Side-chain recognition between a nanobody and a putative quinol monooxygenase

The target is a putative quinol monooxygenase from an unclassified Mucilaginibacter.

Target sequence: MEPLVLLIKFTANAGNKKEFKRLLMELFEAISKEPTFVNAILHEGVQQPDEILVYETWNETLENFLKVQMVKPYRALYEKALTALNVTRELSVYTPFASWVAEVPNRKLL

Starting nanobody: QVQLQESGGGLVQPGGSLRLSCAASGTTLSSNFIGWYRQAPGKERELVASIFGEVVKVYAESVEGRFTISRDNVKNTLYLQMNSLKPEDTAMYYCRDWNSNSWGQGTQVTVSS

Folding the sequences together gives this model.
């Protein structure tokens, strides 16, 4: 298994951030059903109020992710929303080399 | 505001070559995930080639070995070298900046004898 980690930093102004968060959560409902999806955590910036950071992990190569996952049709509404809401994004790619996970995490912390 | 302008399309015979260019302003292509898409009449847009950084290049299987994506960071311009063109490559070709989901207006490529 060669996990792939993506960090996607979105910049969304305060007027559009709430609607974008809703659309992003809808996108991840669809994404979470993919066989190679491992997990994702969506974050708001503490010092950068216009930023949303997605940390997501996949059991896929970067090449296959770009060819297959990024072109899935269910992403279309989210993609249109970036333009309509004037949201931009940056991609950073990592390969994990160590991890620690609590044995039974509490999914309702938020 | 991100603006993308494609050029270099045209009419070419099967087996010929073309080089497409996409000049960008309002963004720096060197740090972006960018690529080429095409749309044939009556079909949906499809990915042709994309580039992320200098190392990751992805091609549709139908063009692999014939097309080469590249980027000139000084000119802030994305290129697509298209060799051994086939009638099936006939389409409107678009440049896309994934970071902003911005599209150019397209350049027509027609491969016909």
């Amino acid at each position: 298994m060669e996990p792939l980690v993506l960090l996607i930093k979105f910049t969304a102004n305060a007027g559009n951030k709430k609607e974008f968060k809703r659309l992003l959560m809808e996108l991840f409902e669809a994404i979470s059903k993919e066989p190679t999806f491992v997990n994702a955590i969506l974050h708001e910036g503490v010092q950068q109020p216009d930023e949303i950071l997605v940390y997501e992990t996949w059991n896929e190569t970067l090449e296959n992710f770009l060819k297959v996952q990024m072109v899935k049709p269910y992403r279309a509404l989210y993609e249109k929303a970036l333009t309509a809401l004037n949201v931009t994004r940056e991609l950073s790619v990592y390969t994990p080399f160590a991890s620690w996970v609590a044995e039974v995490p509490n999914r309702k912390l938020l | 505001q991100v603006q993308l302008q494609e050029s270099g399309g045209g009419l070419v015979q099967p087996g010929g070559s073309l080089r497409l260019s996409c000049a960008a302003s309002g963004t720096t292509l060197s740090s972006n995930f960018i690529g080429w898409y095409r749309q044939a009449p009556g079909k949906e847009r499809e990915l042709v080639a994309s580039i992320f950084g200098e190392v990751v290049k992805v091609y549709a299987e139908s063009v692999e070995g014939r097309f080469t994506i590249s980027r000139d960071n000084v000119k802030n311009t994305l290129y697509l070298q298209m060799n051994s063109l086939k009638p099936e490559d006939t389409a409107m070709y678009y440049c896309r900046d994934w970071n902003s989901n911005s599209w150019g207006q397209g350049t027509q490529v027609t491969v016909s004898s």

All structures here are computed models, and the binding outcomes are predicted from them rather than measured.

1. The first mutant carries N99G in the nanobody's CDR3, where N99 hydrogen-bonds to the backbone of target R89 through both main chain and side chain. Introducing N99G is predicted to leave binding about the same, so the starting design remains the current lead. Glycine keeps the main-chain bond, which suggests that the side-chain bond is dispensable.

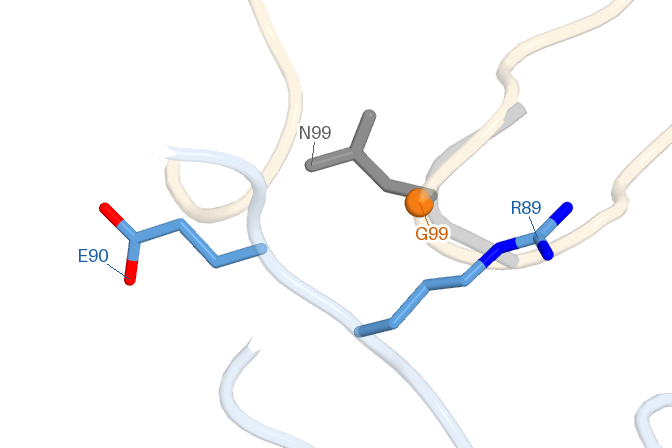
N99G beside target R89 and E90, with the old side chain gray, the new residue orange and the target blue. These views use one predicted model apiece and draw its polar contacts as dashes; the discussion ignores those that don't recur across predictions.

2. In L29I/V56T/N101S, L29 has no steady partner, V56 rests against target L62, and N101 meets target E79, L82 and T83. The models mark this as probably a better binder, and it becomes the current lead. S101 keeps the asparagine's contacts and adds a hydrogen bond to E79, while the backbone of binder Y59 gains one to target K67. I29 remains unengaged and T56 only grazes L62. The added bonds may explain the gain, but no mutation can be credited alone.

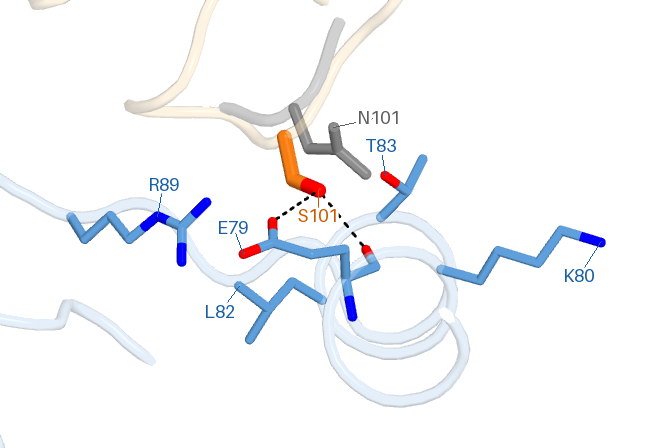
N101S among target E79, L82, T83 and R89.

3. S50T/F52E alters CDR2, where S50 brushes target L66 and F52 lies against target L91 and V93. Seemingly, the mutant's predicted affinity is lower than the current lead's. T50 stays marginal, and E52 scarcely reaches L91. The likely cost is a carboxylate replacing a ring on a nonpolar patch.

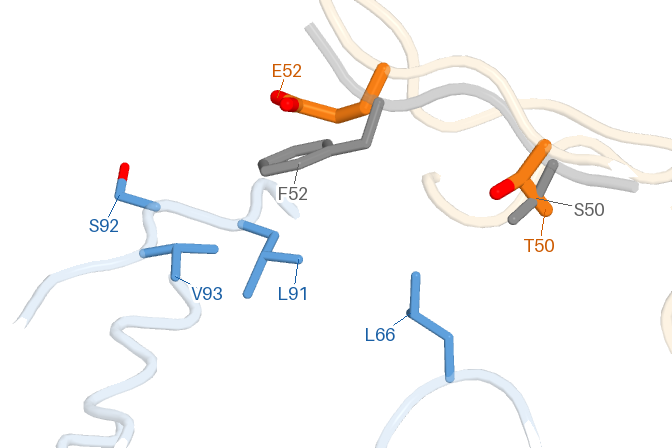
S50T/F52E near target L66, L91 and V93.

4. F52L/V58T/S101T changes the ring on target L91 and V93, the valine on target E63, L66 and K67, and the serine bonded to target E79 and T83. Introducing these mutations is expected to lower binding sharply. No reliable pose emerges, so contacts cannot apportion the loss.

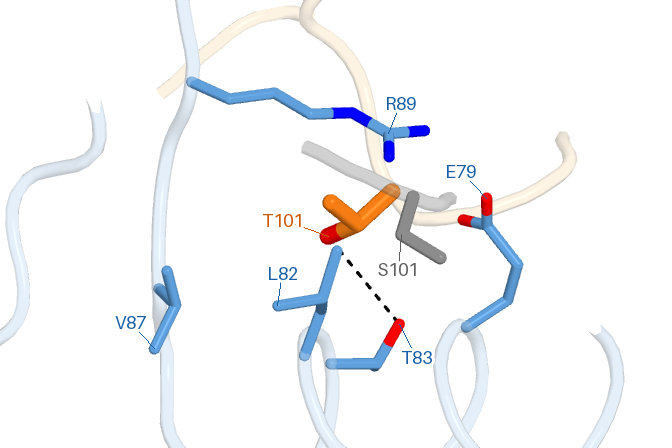
S101T with target E79, L82, T83 and R89.

5. V58A/R96G/S101Y replaces the same valine and serine, together with R96, which forms a salt bridge to target E79. By prediction, this is probably a far worse binder. The nanobody docks differently: A58 retains only target E63, G96 skims target M70, and Y101 settles against target M70, R75, A76 and E79. Losing the salt bridge and helix packing while adding bulk plausibly undoes the original fit.

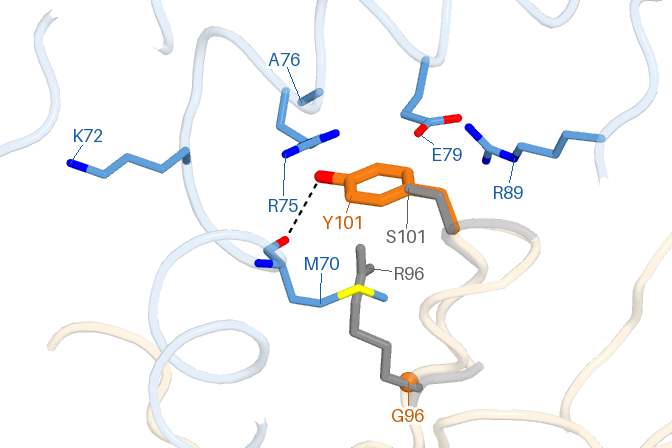
R96G/S101Y near target M70, R75, A76 and E79, with the earlier binder laid onto the mutant's pose.

6. V58I/R96Q/S101F again changes the valine on the target helix and the two partners of target E79. Computed affinity appears lower than the current lead's. I58 still packs against the helix, and F101 finds broad contact that includes target F10, L82 and V87. However, the salt bridge and the hydrogen bonds of S101 disappear, and the added nonpolar contact apparently does not repay them.

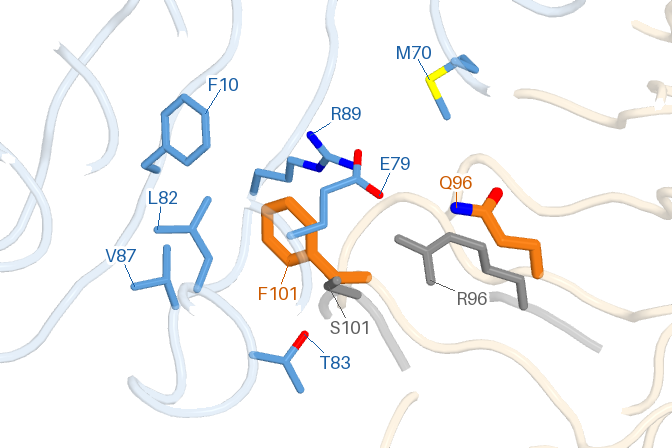
R96Q/S101F among target F10, M70, E79, L82 and R89.

7. S31K changes a CDR1 serine that has no lasting contact with the target. Introducing S31K is predicted to raise binding, and the mutant becomes the current lead. K31 has no steady partner either. Elsewhere, binder L47 and T56 settle onto target V71 and L62, respectively, while S101 loses its bonds to target E79. These indirect changes do not clearly explain the gain.

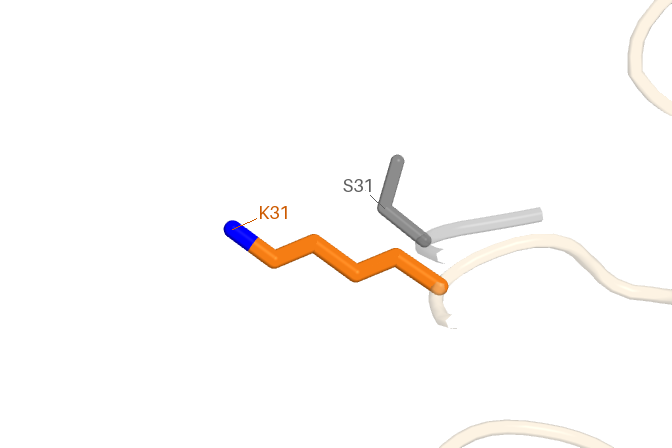
S31K, with no target residue near enough to draw.

8. In F33A/T56S/S101K, F33 covers target L66 and M70, T56 touches target L62, and S101 now hydrogen-bonds to target T83 and R89. The calculation labels this probably a much worse binder. Its placement is too uncertain to assign contacts. Alanine may leave the nonpolar helix face uncovered, and lysine may be repelled by R89.

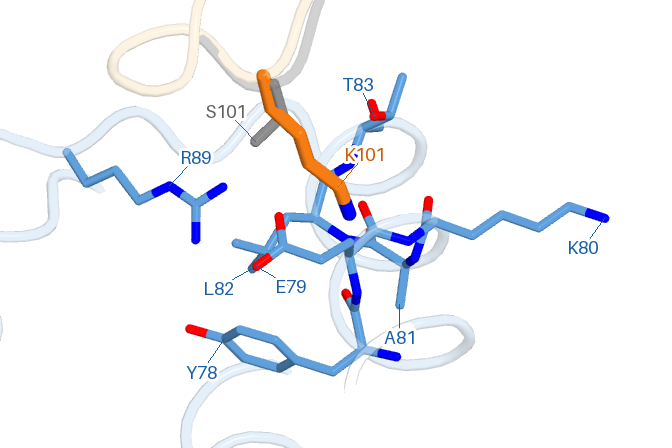
S101K laid onto the earlier pose, near target E79, L82, T83 and R89.

9. S100T adds a methyl group to a serine that only skirts target V87 and T88. Seemingly, modelled affinity falls below that of the current lead. T100 remains peripheral, while binder L47 trades target V71 for L66 and K67, and T56 loses its packing on target L62. Branching may disturb the loop, but the local contacts offer no clear cause.

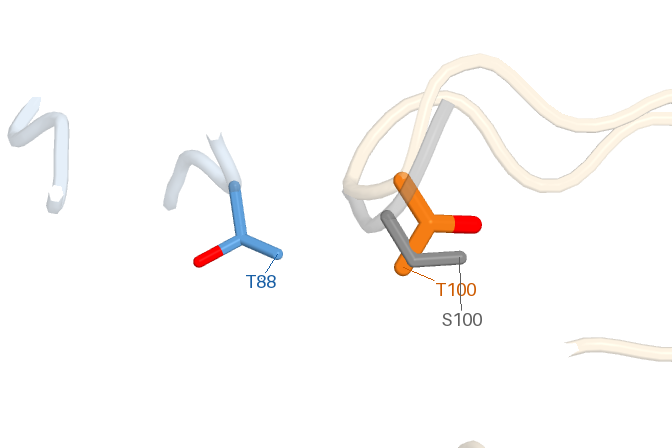
S100T beside target T88.

10. F33L/W98F shrinks two aromatic residues: F33, on target L66 and M70, and W98, on target I8, M70, R89 and L91. Introducing the pair is predicted to lower binding. L33 keeps both partners, whereas F98 loses I8 and L91 while retaining its backbone bond to R89. The smaller ring at 98 probably cannot span the site that the indole fills.

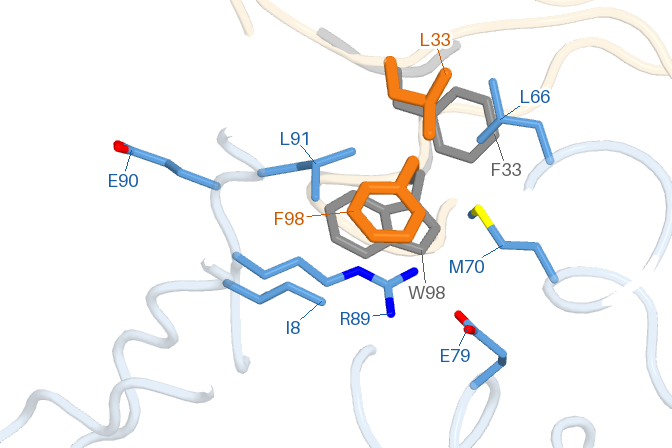
F33L/W98F among target I8, L66, M70, R89 and L91.

11. S101Y alone replaces the serine that nestles against target L82 and T83 and bonds to T83 and R89. The prediction is that this is probably a far worse binder. Y101 lies against target E79, L82 and R89 but makes neither hydrogen bond. The position seems to suit a compact polar residue better than a large ring.

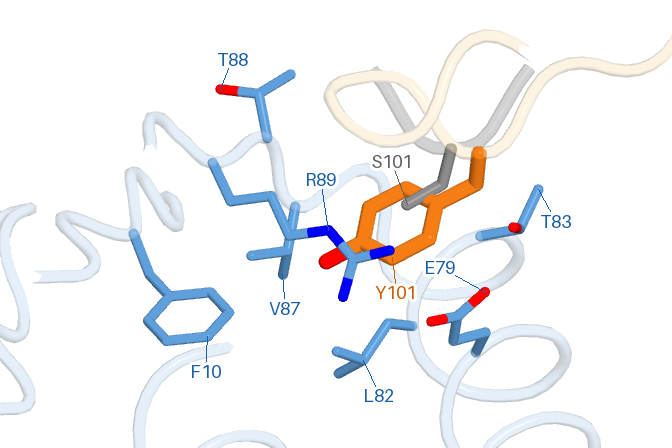
S101Y among target E79, L82, T83 and R89.

12. W98Q/N99W moves the tryptophan one place along CDR3, changing both residues that hydrogen-bond through their backbones to target R89. The mutant's computed affinity appears far below the current lead's. The pose shifts, Q98 merely brushes target M70 and L91, and both backbone bonds vanish. W99 reaches target I8, E79 and R89, but an indole there apparently cannot substitute for one at 98.

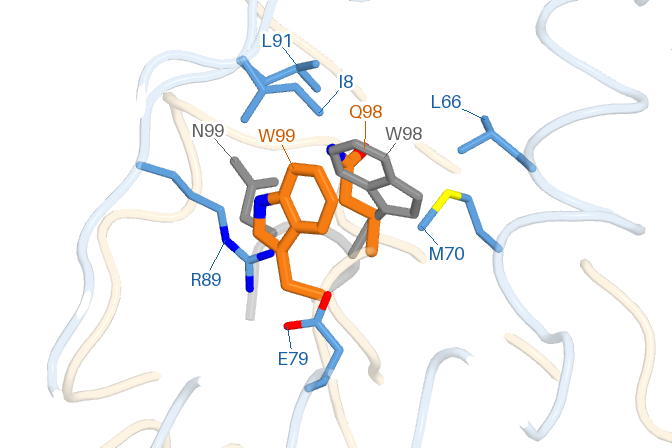
W98Q/N99W near target I8, M70, R89 and L91, with the earlier binder laid onto the mutant's pose.

13. F33S/F52Y/S101K alters the rings on target L66 and M70 and on target L91 and V93, plus the serine bonded to target T83 and R89. Introducing the three is expected to lower binding greatly. The models settle on no dependable complex. As in mutant 8, a small residue at 33 accompanies lysine at 101, so the effect of the tyrosine cannot be judged.

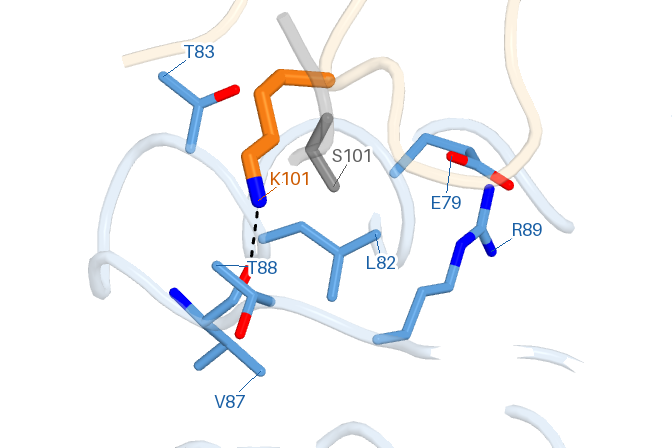
S101K with target E79, L82, T83 and R89.

14. T56H/W98G replaces the threonine on target L62 and the indole between target I8, M70, R89 and L91. The models class this as probably a much poorer binder. H56 hardly meets L62, and G98 keeps only the backbone bond to R89. Together with the other mutations at 98, this suggests that the indole's packing matters beyond that bond.

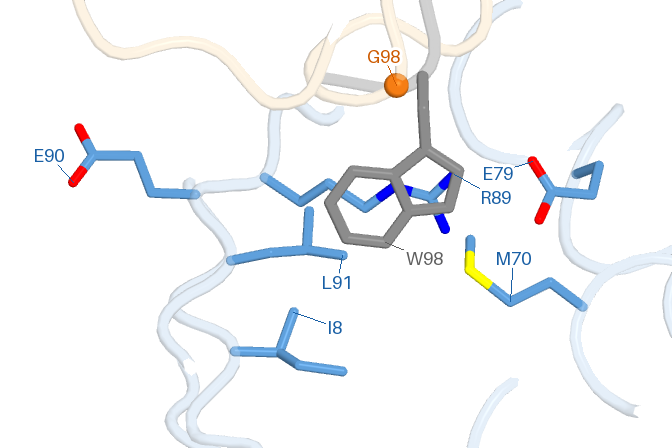
W98G among target I8, M70, R89 and L91.

15. In F52L/S100M, F52 rests on target L91 and V93, while S100 sits at the edge of target V87 and T88. Seemingly, predicted affinity is lower than for the current lead. L52 keeps L91 but exchanges V93 for target L62 and L66, and M100 leans on T88. Either reduced coverage of the strand or added bulk at 100 could be responsible.

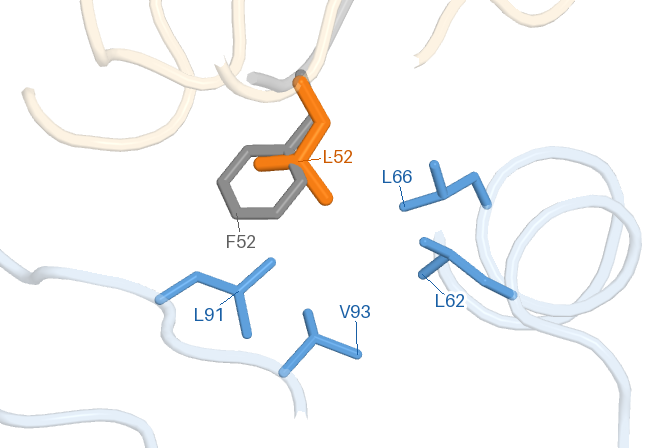
F52L among target L62, L66, L91 and V93.

16. F33L/K57R changes the ring on target L66 and M70 and a CDR2 lysine without a steady partner. Introducing F33L/K57R is predicted to raise binding, making this the current lead. L33 keeps both contacts and R57 gains none, so the contacts leave the improvement unexplained. The result does point to W98F as the likelier liability in mutant 10.

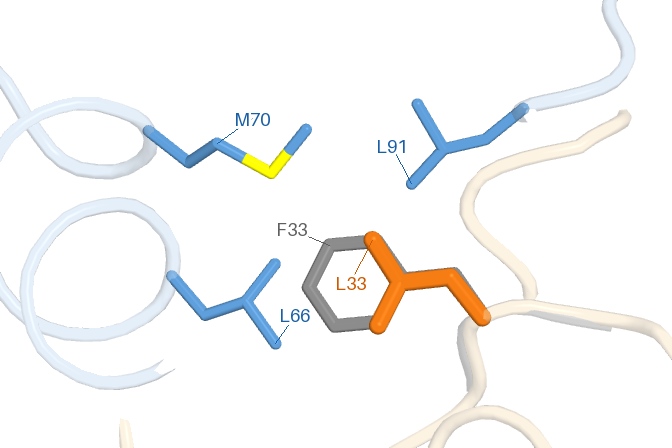
F33L beside target L66, M70 and L91.

17. N99A/S100T changes the asparagine doubly bonded to the backbone of target R89 and the serine bordering target T88. By calculation, this is probably a worse binder. A99 keeps only the main-chain bond, and T100 packs against T88. Since glycine at 99 is tolerated and S100T alone is unfavorable in earlier designs, the threonine is the likelier cause.

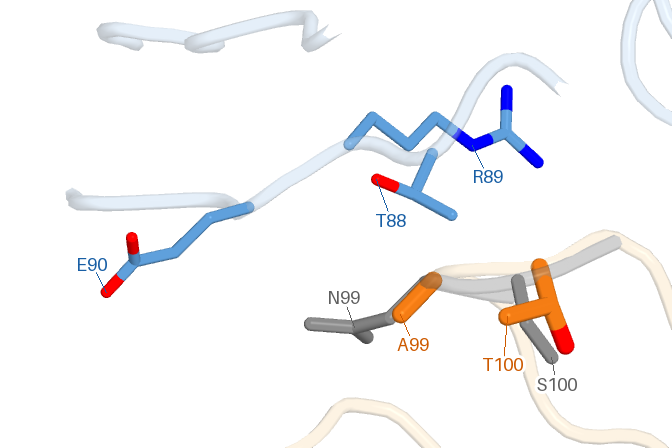
N99A/S100T beside target T88, R89 and E90.

The best design overall is mutant 16, which carries L29I/S31K/F33L/V56T/K57R/N101S. It is predicted to bind far better than the starting nanobody, and its interface is modelled with confidence.

Final sequence: QVQLQESGGGLVQPGGSLRLSCAASGTTISKNLIGWYRQAPGKERELVASIFGEVTRVYAESVEGRFTISRDNVKNTLYLQMNSLKPEDTAMYYCRDWNSSSWGQGTQVTVSS

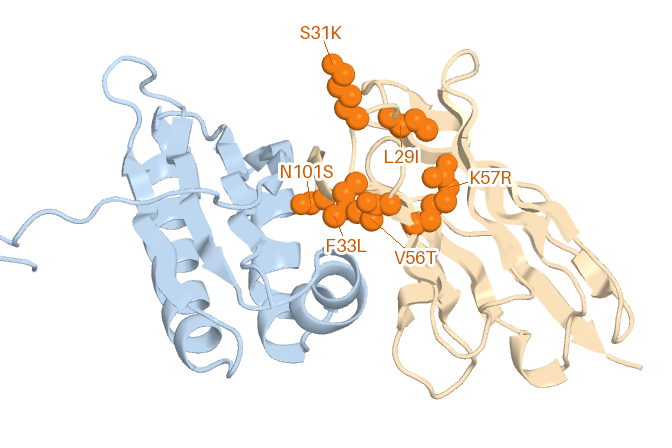
The final complex, with the target pale blue, the binder pale orange and the side chains that differ from the start as orange spheres.

The predictions favor a binder that covers the target's nonpolar helix and strand surfaces and secures CDR3 with polar bonds. Binder position 98 prefers tryptophan, which spans target I8, M70, R89 and L91. Position 33 suits leucine or phenylalanine against target L66 and M70, and position 52 suits phenylalanine over target L91 and V93. Binder L47, T56 and V58 complete the helix contact.

On the polar side, the models favor keeping R96 paired with target E79, the main chain of 99 bonded to target R89, and serine at 100 and 101. They disfavor threonine at 100 and tyrosine at 101, each tested alone. On the less direct evidence of combined mutations, they also disfavor shrinking W98, removing the charge at 96, placing a very small residue at 33, and putting a charge at 52 or 101.